The target is Cu-Zn superoxide dismutase from Haemophilus ducreyi.

Target sequence: HGDHMHNHDTKMDTMSKDMMSMEKIVVPVQQLDPQNGNKDVGTVEITESAYGLVFTPKLHDLAHGLHGFHIHEKPSCEPKEKDGKLVAGLGAGGHWDPKQTQKHGYPWSDDAHMGDLPALFVMHDGSATTPVLAPRLKKLAEVKGHSLMIHAGGDNHSDHPAPLGGGGPRMACGVIK

Starting minibinder sequence: MDVYVGEDGENVYLFAYIDLPGGISAMYSRQFDLEAIRNSEDETLEEVIDDFKEDARERAAEVKELLKGAPLTVRFQVLDD

Structure prediction before any mutation:
């Protein structure tokens, strides 16, 4: 009496609910190498939560350690020439700073770049899987039309002693569509 | 909180997890050059870790204020990596 339909109905309902319960942006990320070509290193998934946007990396083949992790103004990962040299990821512009704070800081600070996110940690096997929370960002639409940048250096969430947290060169990037 | 030196011996990685309801954590982390600490006349590794813990508690208070008093706890991890 419809017992065989229960399994199919339950399975379809479960799949549909899972797909409908989770809106997300999937950002493909490439390690930047203007001279030899970029290489795919996985994705960062962005989801909404009660406390802000959650960035969940599924990355691989990256250098071990803490890396500055930021939203940059422009939706581009292209290199640009500076002082006669091709600089990786420079087409992304600076850290996204819609309030024009001109300060690098904590992901929860009112007077720091809105694009300043918690640093990513890359394990010694080259993987990064630990989610980070951006509590000032509430809706996925806020971050569309920008780029995600992973820097070669870390992030002390200050412009001192080195500017922009000390992240330095742009190591990996993905466009947030 | 136990202290671990990273596997490569060049850095110490300190993590503070600002845990929120629903299994969500804000993470605050710092990386320190181990040799710079060892050569410092001004501070020891234990002092760096204690300063980090105090700093992390201040950061957690900022997160709590931003999130309108959401209940949170802070737990620390030193990653030996």

All structures and binding effects here are computed estimates, untested by experiment.

Problem: Determine whether the binder mutant A70P/D80H retains, exceeds, or falls short of the predicted binding of the starting design, the initial reference.

Solution: It is predicted to exceed it and becomes the reference. In a binder loop, A70 rests against target Y51, whereas P70 has no consistent contact in this model. Position 80, on strand 3, has none before or after. Proline may stiffen the loop, but the contacts do not explain the gain.

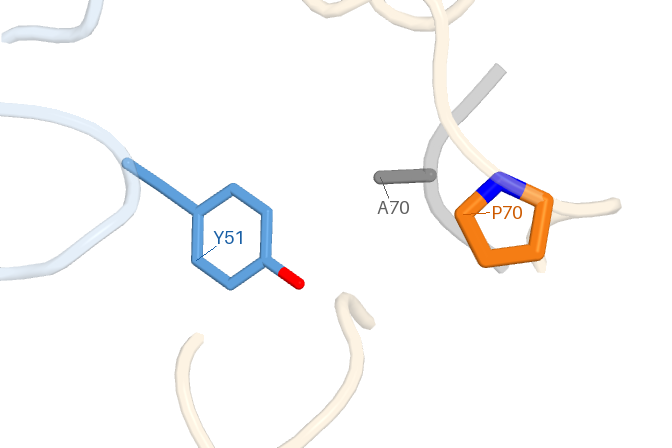
A70P beside target Y51, with the old side chain gray, the new one orange and the target blue. Here and below, any dashes link polar atoms that lie close in one sampled model; some don't hold up in repeat predictions, and the text doesn't count them.

Problem: Report the expected binding outcome of F15Y/S25F/S29I/L67Y relative to the reference.

Solution: Likely greatly impaired, so the reference stays. Beforehand, binder F15 on strand 1 meets target L66 and F121, S25 and S29 on strand 2 respectively graze target L133 and contact target L66, and L67 on helix 2 meets target Y51. The mutant cannot be placed reliably. All four side chains grow, so crowding is plausible.

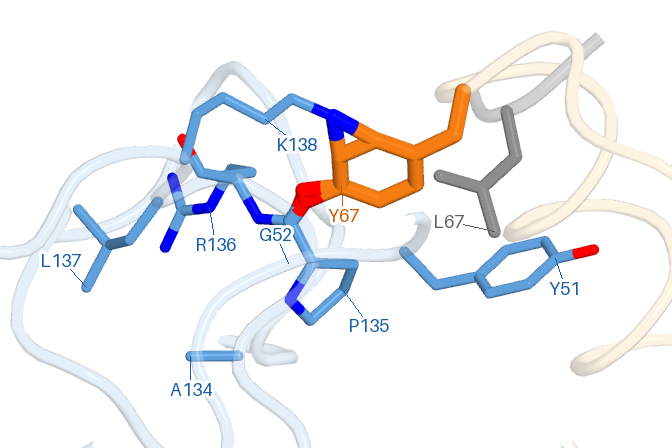
L67Y near target Y51, P135, R136 and K138.

Problem: How would binding to the target shift if the binder took on G9A/F15M/I24V/R57Y?

Solution: It would probably strengthen, and all four substitutions carry forward. Binder M15 keeps phenylalanine's contact with target L66 but here loses F121, while the smaller V24 on strand 2 still meets target L133. Positions 9 (loop) and 57 (helix 2) stay off the interface, and binder D81 loses its hydrogen bond to target H64. These contacts leave the improvement unexplained.

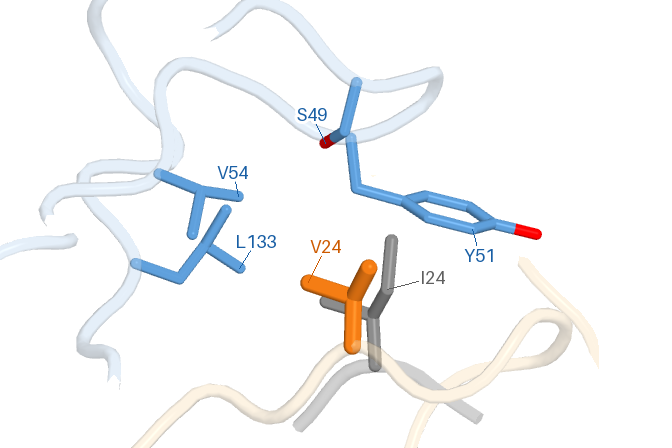
I24V with target S49, Y51, V54 and L133.

Problem: Does Y17F retain, exceed, or fall short of the reference's predicted binding?

Solution: It is predicted to exceed it, and F17 joins the reference. On binder strand 1, Y17 only brushes target T130, whereas F17 settles against it. Binder M27 also gains target A119, while binder M15 leaves target L66. Removing the hydroxyl may let the ring sit against threonine's methyl group without burying a polar atom of its own.

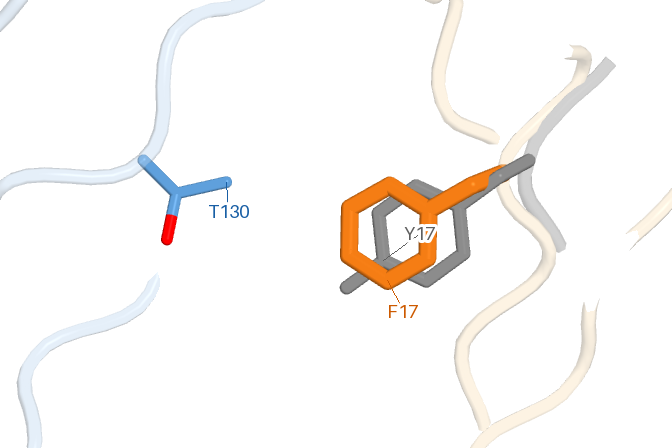
Y17F beside target T130.

Problem: What binding outcome is expected for A26H/L79K relative to the reference?

Solution: Likely severely impaired, and neither is kept. In the reference, binder A26 on strand 2 lies against target W108, and L79 on strand 3 against target F121. The mutant has no dependable bound arrangement. Histidine may be too bulky, or lysine's charge may suit the nonpolar patch poorly.

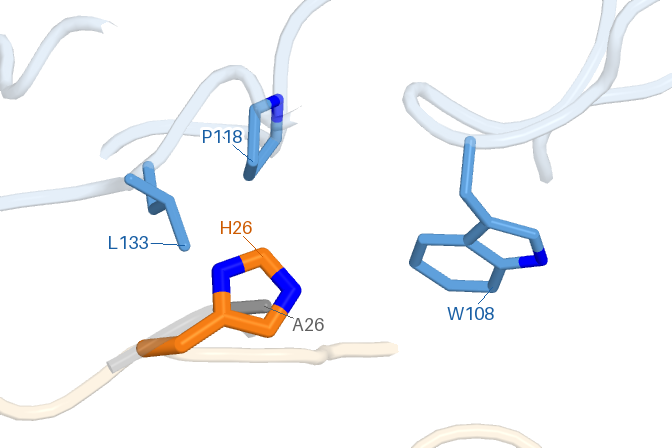
A26H among target W108, P118 and L133.

Problem: How would binding shift with V24W/Y28V/Q31I/D81L?

Solution: It would likely weaken sharply, so the reference stands. Binder V24 contacts target L133, and Y28, also on strand 2, spans target Y106, W108 and H157. Binder Q31 skims target L66, and binder D81 skims target H64 and H124. No trustworthy complex emerges for the mutant. Losing the ring at 28 or overfilling position 24 could each contribute.

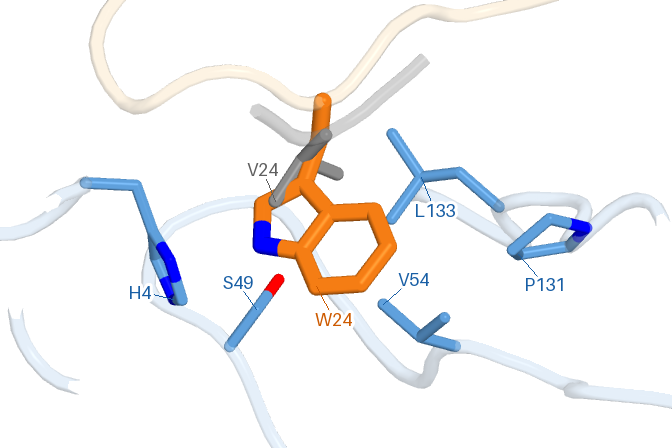
V24W near target S49, V54, P131 and L133.

Problem: Determine whether V78A/D81N retains, exceeds, or falls short of the reference's predicted binding.

Solution: It is predicted to retain it, and the reference is unchanged. Position 78 on strand 3 makes no lasting contact either way. At the binder's tip, N81 rests on target H64, where D81 only grazes target H64 and H124. The side-chain charge there appears dispensable.

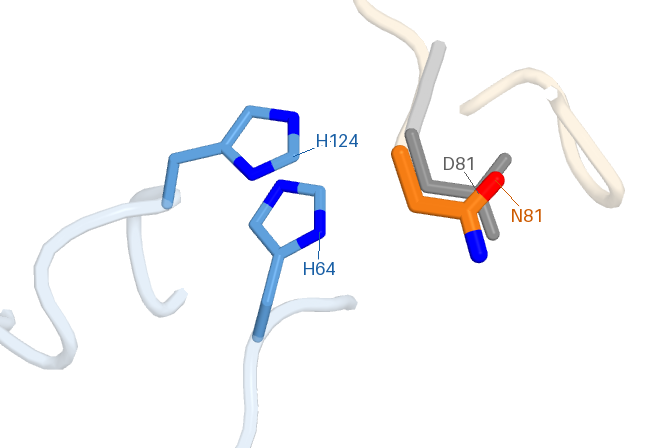
D81N with target H64 and H124.

Problem: Report the expected binding outcome of Q31G/D81L.

Solution: Likely impaired, and the pair is dropped. Position 31 still skims target L66. Binder L81 now contacts target H124 and hydrogen-bonds to it through the backbone, and binder D8 bonds to target H64. However, binder Y13 loses target H64 and binder L79 loses target F121. Those losses may outweigh the gains, or glycine may loosen strand 2.

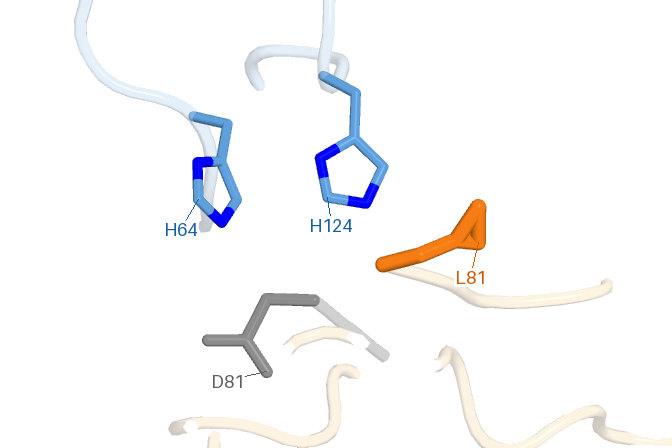
D81L with target H64 and H124.

Problem: How would binding shift if the binder took on M27W/E62L/L67W/D81L?

Solution: It would likely weaken greatly, so none is kept. On strand 2, position 27 trades target A119 and V132 for W108. On helix 2, L62 still touches target W108 but cannot form glutamate's hydrogen bond, while W67 keeps target Y51 and P135. Binder L81 moves to target F121. Elsewhere, binder P21 leaves target Y51, and both V24's contact and S25's backbone hydrogen bond with target L133 vanish. Added bulk may be prying strand 2 away.

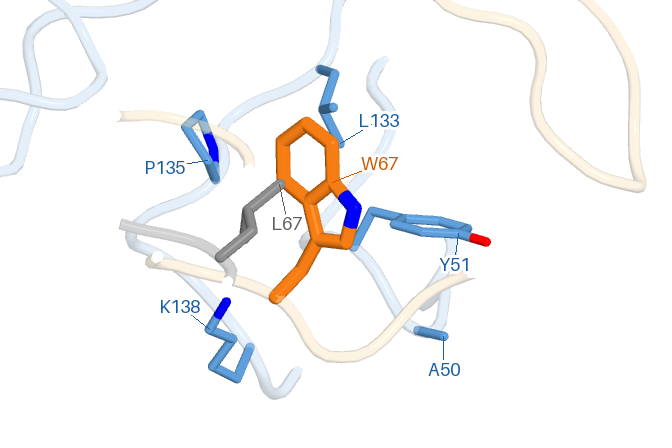
L67W near target Y51, L133, P135 and K138.

Problem: Does S25F/S29N/R30V/L66V retain, exceed, or fall short of the reference's predicted binding?

Solution: It is predicted to fall short and is set aside. The binder docks differently: in place of S25's backbone bond to target L133, F25 lies among target Y106, P107, W108, P118 and H157. Binder positions 29 and 30 lose target L66 and N156, respectively. On helix 2, binder V66 keeps target W108 but loses P135. The new aromatic contacts apparently fail to compensate.

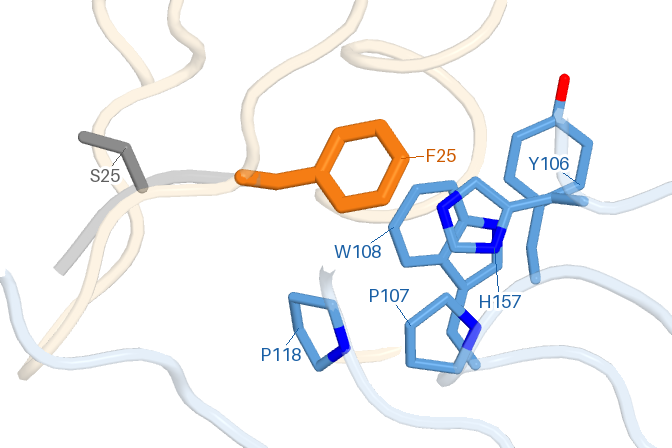
S25F with target Y106, W108, P118 and H157, the old binder overlaid on the new pose.

Problem: What binding outcome is expected for M27K/D81N?

Solution: Likely comparable to the reference, which stays. Binder K27 keeps target V132 and replaces methionine's packing against target A119 with a hydrogen bond to its backbone. Position 81 still grazes target H64 and H124. Binder Y13, F17 and S25 lose their links to target H64, T130 and L133, respectively. Lysine's long stem may mimic methionine while its new bond offsets those losses.

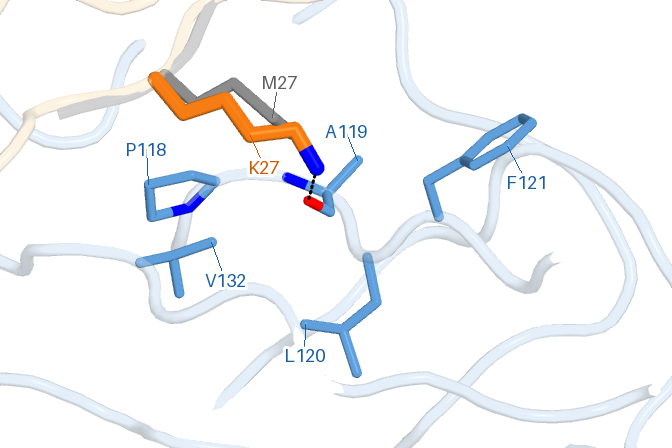
M27K among target P118, A119, F121 and V132.

Problem: How would binding shift with Q31F/L79I?

Solution: It would likely weaken, and the reference holds. Binder Q31 only brushes target L66, whereas F31 reaches target G154, D155, N156 and G166, and binder S29 gains hydrogen bonds nearby. But binder I79 loses target F121, and binder Y13, S25 and M27 lose target H64, L133 and A119, respectively. Engaging this loop region seems to cost more than it returns.

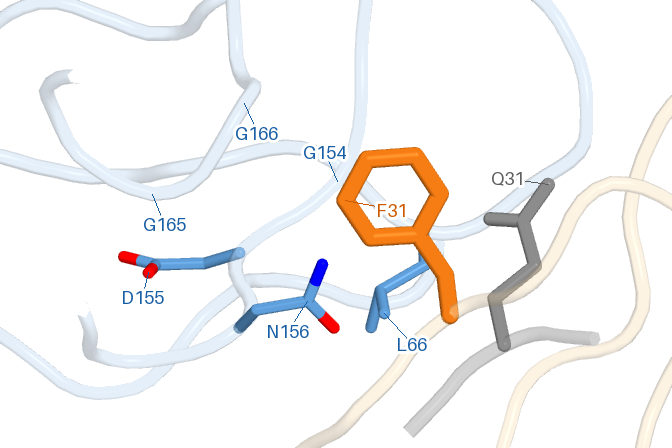
Q31F near target L66, G154, D155, N156 and G166.

Problem: Determine whether S29W/P70A retains, exceeds, or falls short of the reference's predicted binding.

Solution: It is predicted to fall far short and is discarded. Binder P70 touches target Y51 in the current reference, as does A70 in the mutant. Binder W29 keeps serine's contact with target L66 and adds G154 and D155, hydrogen-bonding to the latter's backbone. Despite further gains elsewhere, binder Y13 loses target H64, G65 and F121, perhaps displaced as the interface accommodates tryptophan.

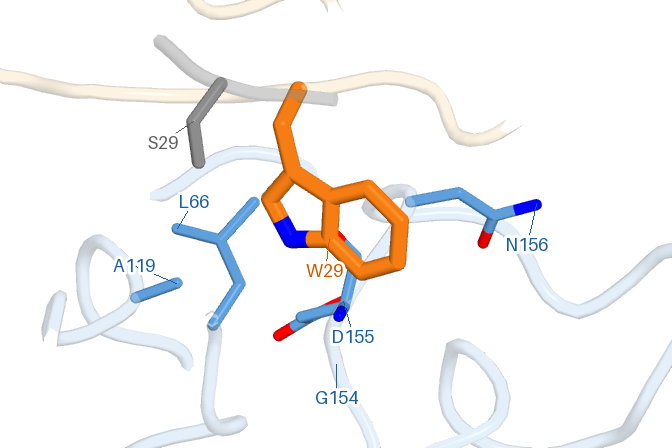
S29W near target L66, G154 and D155.

Problem: Report the expected binding outcome of A26D/H80D.

Solution: Likely greatly impaired, so neither carries forward. Position 80 keeps the backbone hydrogen bond to target H124 that it makes in the current reference. Position 26 shifts from target W108 to L133, binder S25 loses its bond to target L133, and binder M27 leaves target A119 and V132. Burying a carboxylate in nonpolar surroundings is a plausible cause, though A26D is not tested alone.

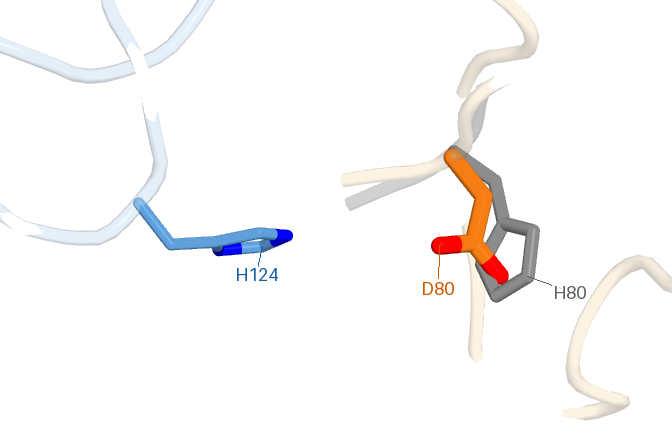
H80D beside target H124.

Problem: How would binding shift if the binder took on D42E?

Solution: It would probably not shift, and D42 stays. Neither acid makes a stable target contact from this binder loop, and the charge is conserved. Binder R30 loses target N156, apparently at little cost.

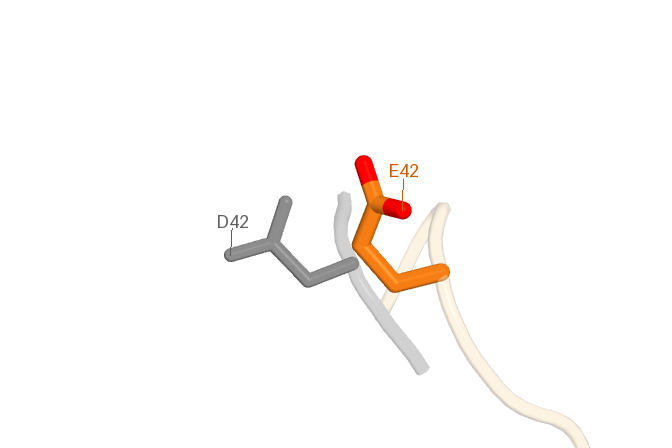
D42E, with no target residue close enough to draw.

Problem: Does V24I/A26I/M27Q/H80S retain, exceed, or fall short of the reference's predicted binding?

Solution: It is predicted to fall short and is not kept. Binder I24 keeps target L133, and I26 adds target L133 and P135 to W108. Binder Q27 merely skims many residues, where methionine sits against target A119 and V132. Binder S80 and S25 lose their backbone bonds to target H124 and L133, and binder F17 and E62 lose packing against target T130 and W108. Bulk at 26 or polarity at 27 may unseat the strand.

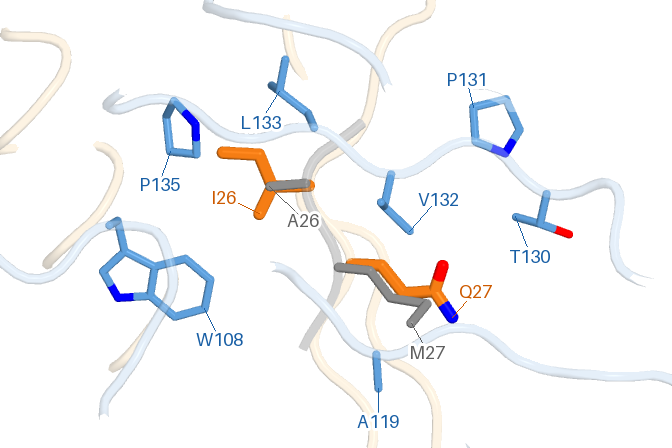
M27Q and A26I among target W108, A119, V132, L133 and P135.

The best design overall is the reference established by Y17F, carrying G9A, F15M, Y17F, I24V, R57Y, A70P and D80H. It is predicted to bind far better than the start, with a confidently modelled interface.

Final sequence: MDVYVGEDAENVYLMAFIDLPGGVSAMYSRQFDLEAIRNSEDETLEEVIDDFKEDAYERAAEVKELLKGPPLTVRFQVLHD

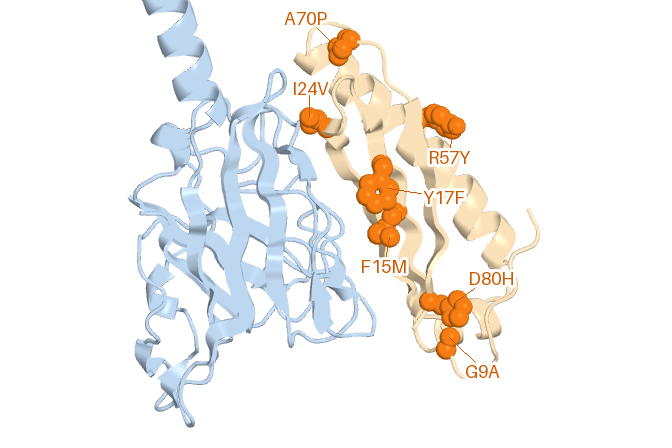
The final complex, with the target pale blue, the binder pale orange and side chains that differ from the start as orange spheres.

The predictions favor a binder whose strand 2 lies close along the target, with a backbone hydrogen bond from S25 to target L133. That fit goes with compact side chains at binder positions 24, 25, 26 and 29, a long flexible one at 27 (methionine, or apparently lysine), and an aromatic ring at 28 against target Y106, W108 and H157. Binder helix 2 covers target W108 with R59, V63, L66 and a hydrogen-bonding E62, while the binder's nonpolar L20, P21, L67 and P70 surround target Y51. Binder Y13, M15 and L79 cover target F121, and phenylalanine at 17, facing target T130, is the only improvement traced to a single substitution.

The predictions disfavor mutants that add bulk along strand 2, put a charge at 26 or replace L79, although each of these changes comes only alongside others. They favor preserving the existing fit over reaching for new contacts at its expense.